Student: The target is a DUF4911 domain-containing protein from an unclassified Veillonella.

Target sequence: MQTQAIAYDPQYVYFQIDRSQTNYVNRILEGYEYVGVMTTVNTEGLCMIRTTESTRELAKEILQSLPVSVTLLDTIE

Starting nanobody, numbered sequentially along the chain: QVQLQESGGGLVQPGGSLRLSCAASGRTSGARSSSWFRQAPGKEREFVAVATRVRGRTFYADSVQGRFTVSRDDAKNTVYLQMNSLKPEDTAVYYCAINLRISSYYSKLYWGQGTQVTVSA

A model of the two together, with the target as the first chain:
Amino acid sequence: MQTQAIAYDPQYVYFQIDRSQTNYVNRILEGYEYVGVMTTVNTEGLCMIRTTESTRELAKEILQSLPVSVTLLDTIE
Amino acid sequence: QVQLQESGGGLVQPGGSLRLSCAASGRTSGARSSSWFRQAPGKEREFVAVATRVRGRTFYADSVQGRFTVSRDDAKNTVYLQMNSLKPEDTAVYYCAINLRISSYYSKLYWGQGTQVTVSA
């Protein structure tokens, strides 16, 4: 079994959601000040938000409050 | 376990109002948001409204903005959806959902059983 490693930039928070939900999640995130813009990384629901060190934890809290199941991803190395 | 039970659905004429309730019981610690979705026959379930705990924000689907209001009563562990100016296209089964933080890396949306709302002349 091969697993593709994801190299995370520490200024981003990466997260996985159902790919069918990205549009309304993006609209909700646009409503939060200081969280940043969501970018889809692929067509399978992998997304990221650019943050600063001071906003990173807030972004994670917001992501785990959305009306969608969310998996947060971190750099393994 | 968490259990969600919606109530308050029914038959109403266009222009009317209804207030839905969703009572949560069981393991509700870690709840980060309460939300409403709806599903009309032959359509996919769609987002309606959410109340989040982070900064106390609410968000609505465009189709209901200005007509629906989501709110919470923490003492009763209950979330509400006030639906005003109802239209026939609001006819659907309405589901409440809560987002529970399972771990620092995972949160999951849990669903209620649904309550029917019918808007018909």
């Amino acid at each position: 079994m091969q697993t593709q490693a994801i190299a995370y930039d520490p200024q981003y928070v990466y997260f996985q959601i159902d790919r069918s939900q990205t549009n309304y999640v993006n609209r909700i995130l646009e409503g939060y000040e200081y969280v940043g813009v969501m970018t889809t990384v692929n067509t399978e629901g992998l997304c990221m938000i650019r943050t600063t060190e001071s906003t990173r934890e807030l972004a994670k809290e917001i992501l785990q409050s959305l009306p969608v199941s969310v998996t947060l991803l971190d750099t393994i190395e | 376990q968490v259990q969600l039970q919606e109530s308050g659905g029914g038959l109403v004429q266009p222009g009317g109002s209804l207030r839905l309730s969703c009572a949560a019981s069981g393991r509700t610690s870690g709840a980060r948001s309460s939300s409403w979705f709806r599903q009309a026959p032959g359509k996919e379930r769609e987002f309606v409204a959410v109340a989040t705990r982070v900064r106390g924000r609410t968000f609505y689907a465009d189709s209901v903005q200005g007509r629906f209001t989501v709110s919470r009563d923490d003492a009763k562990n209950t979330v509400y959806l006030q639906m005003n100016s109802l239209k026939p296209e609001d006819t659907a089964v309405y589901y409440c959902a809560i987002n529970l933080r399972i771990s620092s890396y995972y949160s999951k949306l849990y669903w209620g059983q649904g309550t029917q709302v019918t808007v018909s002349a």

All structures and binding effects here are computed, not measured.

What does changing the binder's Thr52 to Leu and Arg57 to Ile do?

Tutor: The predicted effect is negative. In CDR2, Thr52 hydrogen-bonds to target Tyr32, while Arg57 lies against that ring and forms a salt bridge with target Glu33. Leu52 instead touches target Ser65, and Ile57 keeps only the ring contact. Losing polar bonds may outweigh gains elsewhere, so the start remains the best design so far.

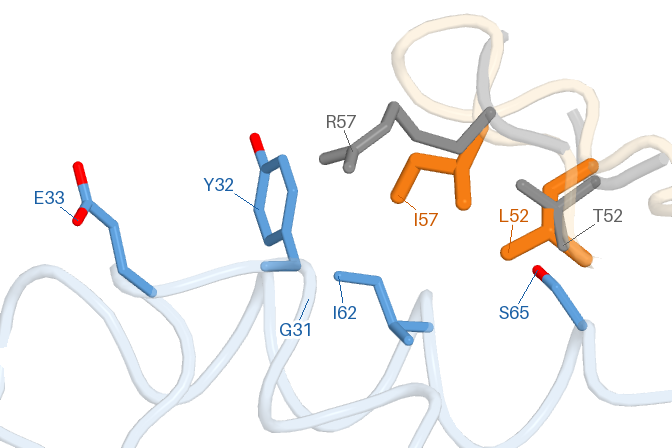
Thr52 to Leu and Arg57 to Ile near target Tyr32, Glu33 and Ser65, with old side chains gray, new ones orange and target residues blue. These views use one predicted model apiece and draw its polar contacts as dashes; the text follows the consensus of the predictions, so the two can differ.

Student: What about Arg32 to Gln, Tyr106 to Trp and Leu109 to Asn?

Tutor: This mutant is computed to be strongly unfavorable, with no reliable placement on the target. Originally, CDR1's Arg32 touches target Gln64 and Ser65; in CDR3, Tyr106 meets target Val70 and Thr71, and Leu109 covers target Pro67 and Val68. Polar Asn may suit that hydrophobic patch poorly, but the mutations cannot be judged separately.

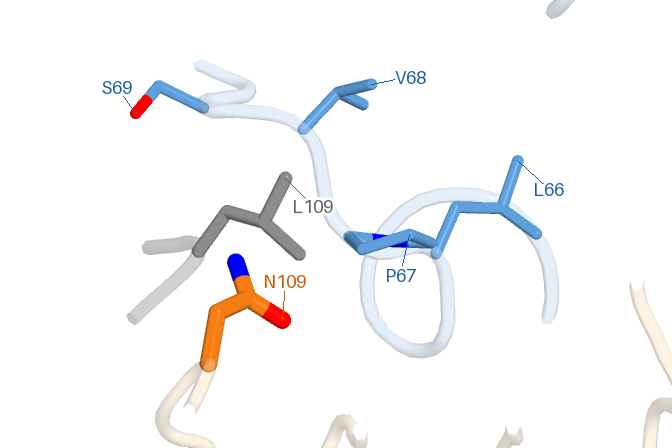
Leu109 to Asn beside target Pro67, Val68 and Ser69.

Student: And Asn99 to His with Ser104 to Leu?

Tutor: The predicted effect is strongly negative, and the binding position becomes uncertain. In CDR3, Asn99 hydrogen-bonds to the backbone of target Leu66 and Val68, whereas Ser104 only grazes the target. A bulkier ring might not fit against that backbone, though Leu104 could also contribute.

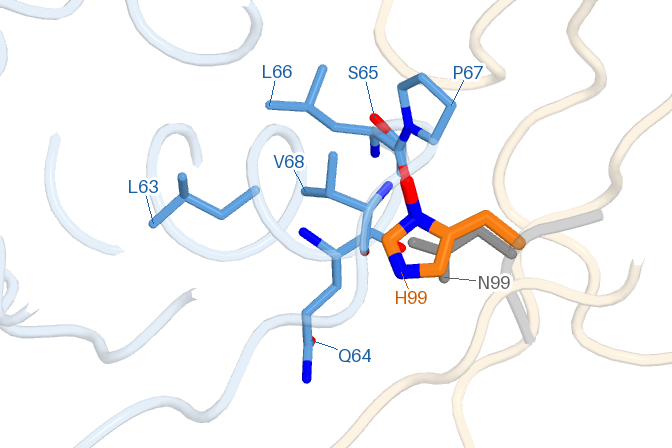
Asn99 to His beside target Leu66 and Val68.

Student: How does Phe59 to Leu fare?

Tutor: It is computed to be unfavorable. CDR2's Phe59 rests against target Ile28, Gly31 and Tyr32. Leu is also hydrophobic but probably covers this surface less well than a flat ring, although the mutant's structure is too uncertain to tell.

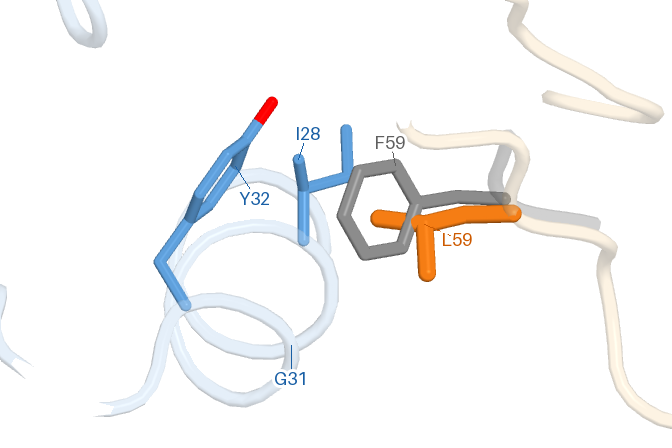
Phe59 to Leu near target Ile28, Gly31 and Tyr32.

Student: Suppose Arg55 goes to His and Ser107 to Gly?

Tutor: That gives a large negative predicted effect and no dependable complex. CDR2's Arg55 only brushes target Tyr34 and Leu58. CDR3's Ser107 touches target Gln64 and pairs backbone to backbone with Val70. Gly can keep such a bond, but its flexibility might loosen the loop; either mutation could be responsible.

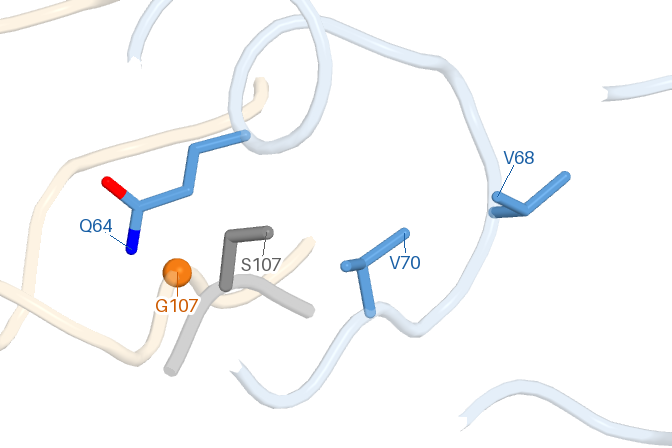
Ser107 to Gly near target Gln64 and Val70.

Student: What happens with Ser104 to Lys and Leu109 to Met?

Tutor: The predicted effect is positive, making this the best design so far. Lys104 stays as peripheral as Ser. Met109, like Leu, covers target Pro67 and Val68 and hydrogen-bonds through its backbone to Ser69. Binder Asn99 gains a bond to the target's Gln64 backbone, while binder Tyr106 leaves target Thr71. Flexible Met may fit better, but the contacts hardly explain the gain.

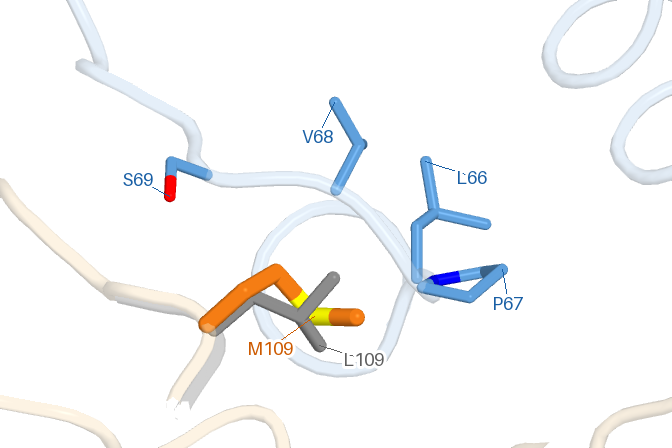
Leu109 to Met beside target Pro67, Val68 and Ser69.

Student: With those carried forward, what about Arg55 to Glu, Arg57 to Leu and Tyr105 to Phe?

Tutor: Together they are computed to be very unfavorable, leaving the arrangement unresolved. Arg55 now lies against target Tyr34, Arg57 hydrogen-bonds to the target's Gly31 backbone, and CDR3's Tyr105 hydrogen-bonds to target Asp74. Leu and Phe lack those bonding groups, a plausible cost, though Glu55 may matter too.

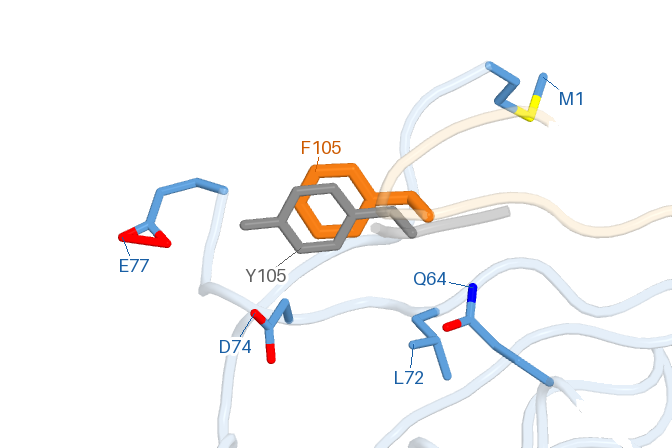
Tyr105 to Phe near target Leu72 and Asp74.

Student: What does Ser33 to Tyr do?

Tutor: Its predicted effect is strongly negative. CDR1's Ser33 hydrogen-bonds to the backbone of target Ser65. With Tyr, the nanobody docks differently, putting the ring against target Tyr14, Leu73 and Asp74. The original site probably lacks room for it.

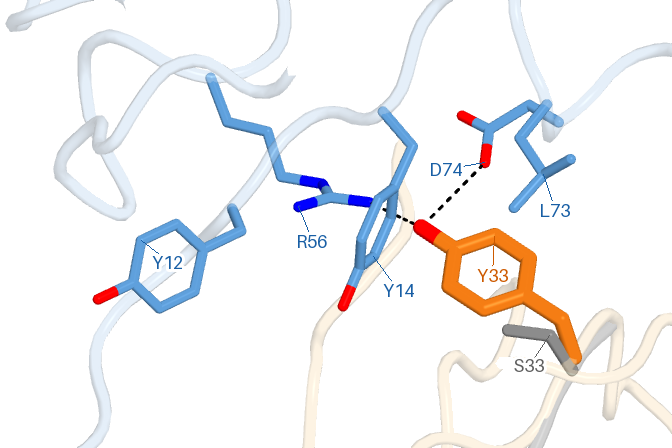
Ser33 to Tyr in superimposed designs, with target Tyr14, Leu73 and Asp74.

Student: And Ser33 to Phe, Ser103 to Gln and Met109 to His?

Tutor: The combination is computed to be highly unfavorable, with no trustworthy structure. Phe cannot make Ser33's side-chain bond, and His brings polarity to Met109's hydrophobic patch. CDR3's Ser103 bonds to target Gln64 through its backbone, which Gln could in principle preserve. Their separate effects are unknown.

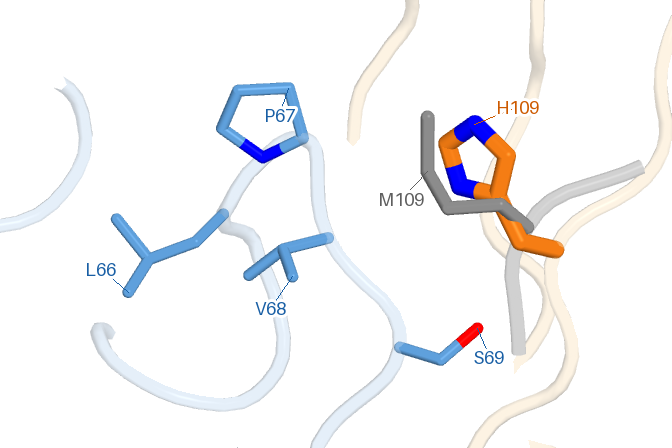
Met109 to His, overlaid on the earlier design near target Pro67 and Val68.

Student: How about Val54 to Gln?

Tutor: The prediction is a large negative effect. In CDR2, Val54 touches target Glu61 and Ile62 and hydrogen-bonds through its backbone to target Tyr32. Gln keeps only Glu61. Despite contacts gained elsewhere, a polar amide seems a poor neighbor for Ile62.

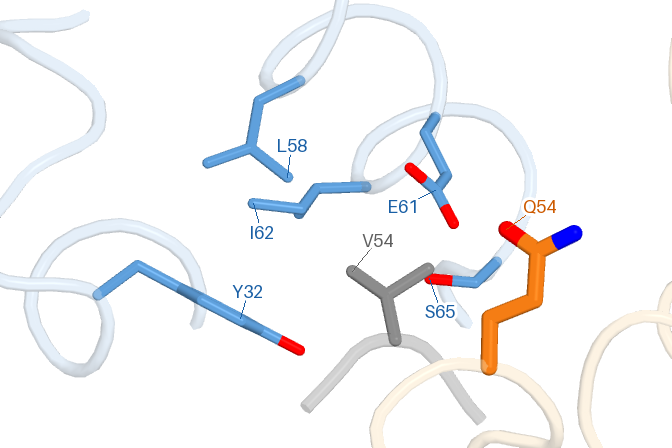
Val54 to Gln near target Tyr32, Glu61 and Ile62.

Student: What of Arg55 to Ser?

Tutor: It is computed to be strongly unfavorable. Arg55 lies against target Tyr34, which little Ser may not reach. The mutant cannot be placed reliably, and that contact alone hardly explains so large a change.

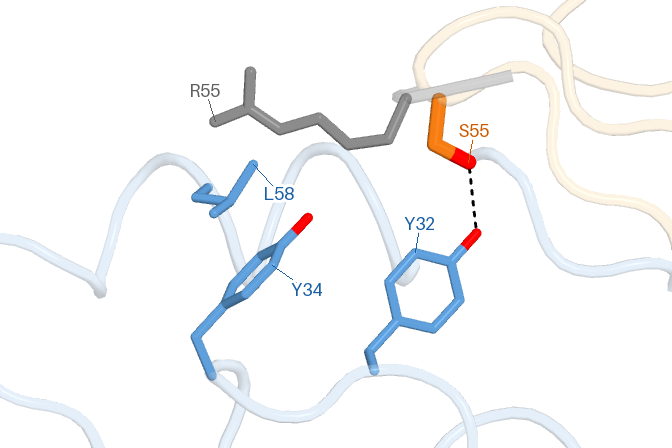
Arg55 to Ser near target Tyr32, Tyr34 and Leu58.

Student: What if the binder's Arg32 goes to Asn, Arg55 to Val and Tyr106 to Gln?

Tutor: Here the predicted effect is sharply negative, with the docking left uncertain. The original residues touch target Gln64 and Ser65, Tyr34, and Val70, respectively. Every replacement is smaller and could give up contact surface, but none is isolated.

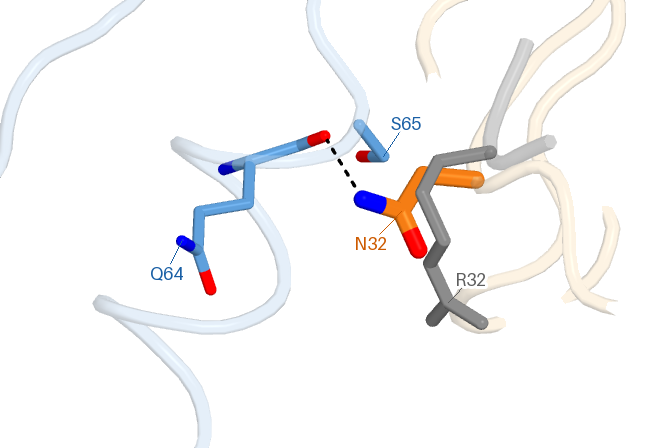
Binder Arg32 to Asn near target Gln64 and Ser65.

Student: And Ser33 to Phe alone?

Tutor: That is computed to be very unfavorable, yielding no credible complex. As with Tyr, a large ring replaces a small hydroxyl bonded to the target's Ser65 backbone, suggesting crowding. This mutation could by itself account for the earlier triple mutant containing it.

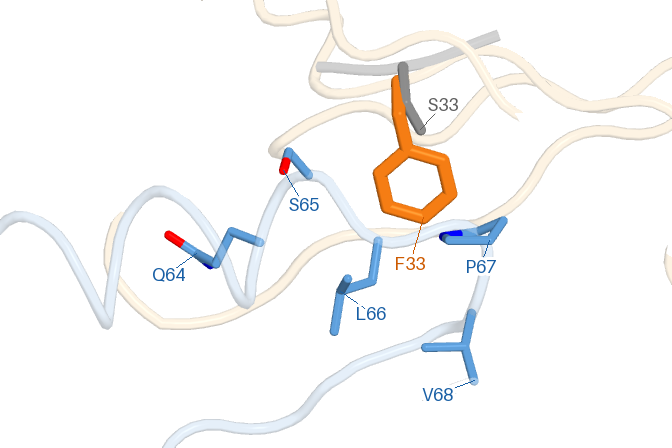
Ser33 to Phe, overlaid on the earlier design near target Gln64, Ser65 and Leu66.

Student: What about Arg55 to Asp?

Tutor: This is computed to be favorable and becomes the best design so far. Where Arg lay against target Tyr34, Asp55 touches and hydrogen-bonds to target Tyr32. Binder Val54 loses its bond to that tyrosine and its contacts with target Glu61 and Ile62. Given Ser's result, simply removing Arg is not enough; Asp's short carboxylate may have the right reach for Tyr32.

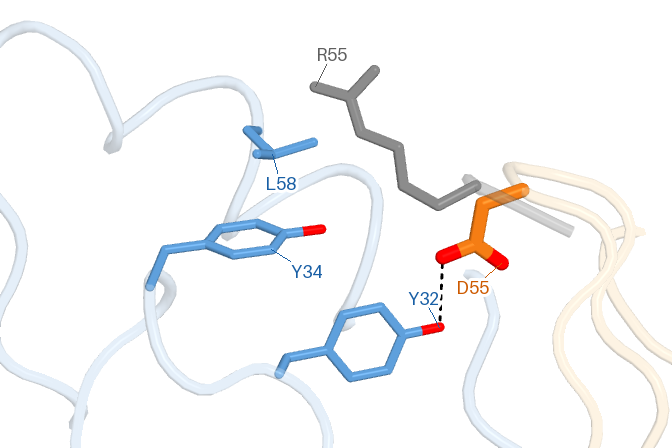
Arg55 to Asp near target Tyr32, Tyr34 and Leu58.

Student: Keeping Asp55, what about Val54 to Leu, Asn99 to Thr and Lys104 to Asp?

Tutor: The predicted effect is positive, so this is now the best design so far. Val54 has shifted to target Ser65, whereas the longer Leu reaches Glu61 and Ile62 again. Thr99 keeps Asn's bond to the target's Leu66 backbone but loses those to Gln64 and Val68. Asp104 remains marginal. Restored hydrophobic contact may help, but credit belongs to the set.

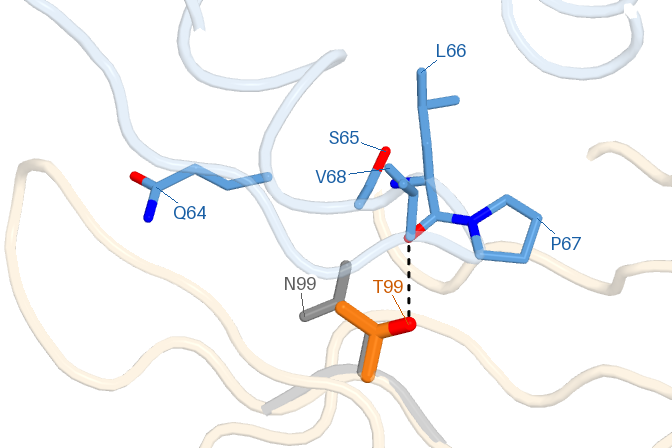
Asn99 to Thr beside target Gln64, Leu66 and Val68.

Student: From there, Ser33 to Met, Phe59 to Tyr and Ser103 to Gly?

Tutor: These are computed to be strongly unfavorable, without a settled binding position. Met cannot supply Ser33's hydroxyl, Tyr adds polarity where Phe59 meets target Ile28 and Tyr32, and Gly may loosen the backbone that bonds to target Gln64. Any could contribute.

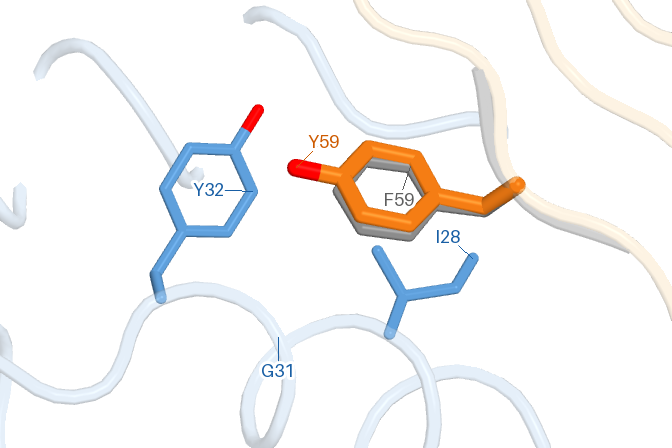
Phe59 to Tyr, overlaid on the earlier design near target Ile28 and Tyr32.

Student: How do Val50 to Lys and Ser103 to Pro fare?

Tutor: The pair has a large negative predicted effect and no reliable structure. CDR2's Val50 sits against target Pro67, where Lys might bury a charge. Pro restricts the backbone and lacks an amide hydrogen, possibly disrupting Ser103's bond to target Gln64.

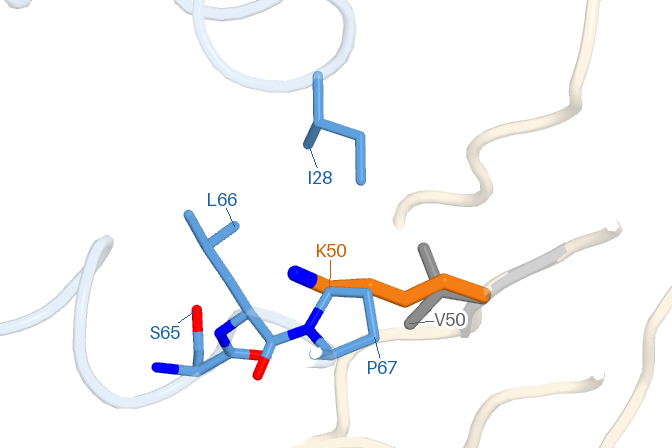
Val50 to Lys, overlaid on the earlier design near target Pro67.

Student: And Ser35 to Ile, Phe59 to Ser and Arg101 to Asn?

Tutor: This mutant is computed to be highly unfavorable, its placement unclear. Ile adds bulk where CDR1's Ser35 skims target Pro67, and Asn shortens CDR3's Arg101, which touches target Gln64. Losing Phe59's ring against target Ile28 and Tyr32 is a plausible cause, given the Leu59 result, though not isolated here.

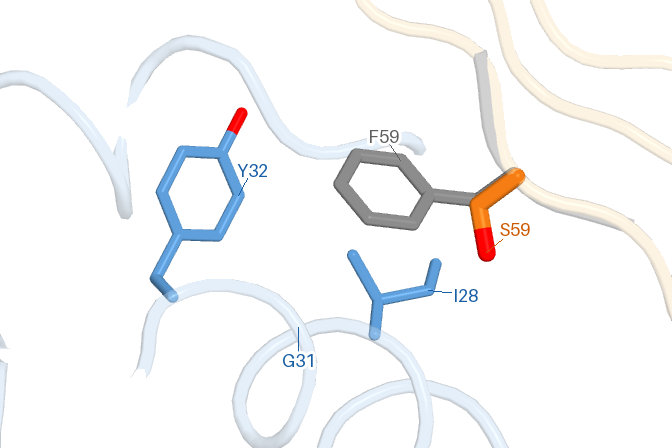
Phe59 to Ser, overlaid on the earlier design near target Ile28 and Tyr32.

Student: What does Ser35 to Glu do?

Tutor: The predicted effect is strongly negative, and no convincing complex emerges. Although Ser35 makes little contact with target Pro67, Glu may force a larger, charged group into a tight hydrophobic space.

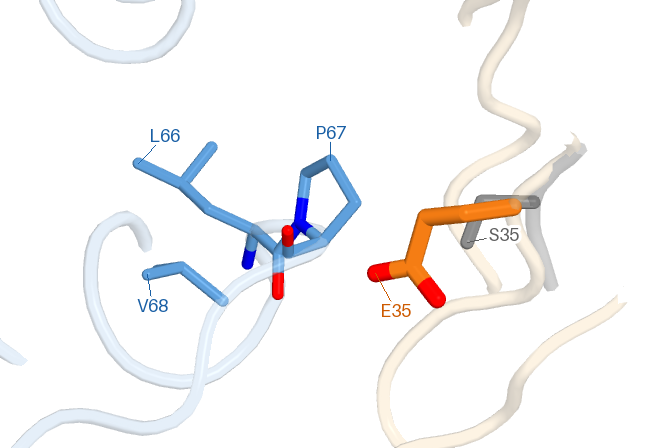
Ser35 to Glu, overlaid on the earlier design near target Leu66, Pro67 and Val68.

Student: Which design is best overall?

Tutor: The one carrying Val54 to Leu, Arg55 to Asp, Asn99 to Thr, Ser104 to Asp and Leu109 to Met. It is predicted to be far more favorable than the start, with a confidently modelled interface.

Final sequence: QVQLQESGGGLVQPGGSLRLSCAASGRTSGARSSSWFRQAPGKEREFVAVATRLDGRTFYADSVQGRFTVSRDDAKNTVYLQMNSLKPEDTAVYYCAITLRISDYYSKMYWGQGTQVTVSA

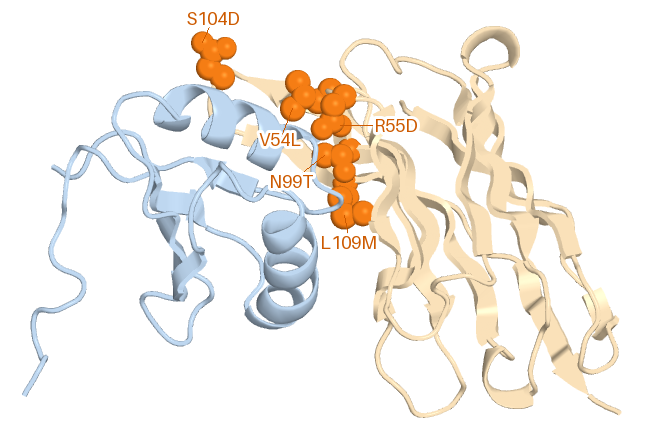
The final complex, with the target pale blue, the binder pale orange and side chains differing from the start as orange spheres.

Student: So what does this target want from a binder?

Tutor: The predictions favor hydrophobic cover for target Tyr24, Ile28, Pro67 and Val68, supplied by binder Phe37, Phe47, Val50, Phe59 and Met109, with Leu54 against target Ile62. Around target Tyr32, they favor binder Asp55 as a hydrogen-bond partner and Arg57, which also bonds to the target's Gly31 backbone.

Compact polar side chains at binder positions 33 and 99 suit the backbone of target Ser65 and Leu66. The best design also retains CDR3 backbone pairing, from Tyr105 and Ser107 to target Leu72 and Val70, and a salt bridge from binder Asp62 to target Arg27. Binder position 104 accepts either charge.

Single mutations argue against rings at binder position 33, Glu at 35, Gln at 54, Ser at 55 and Leu at 59. More tentatively, because these came in combinations, the predictions disfavor polar side chains at 50 and 109, and Gly or Pro where CDR3's backbone bonds to the target.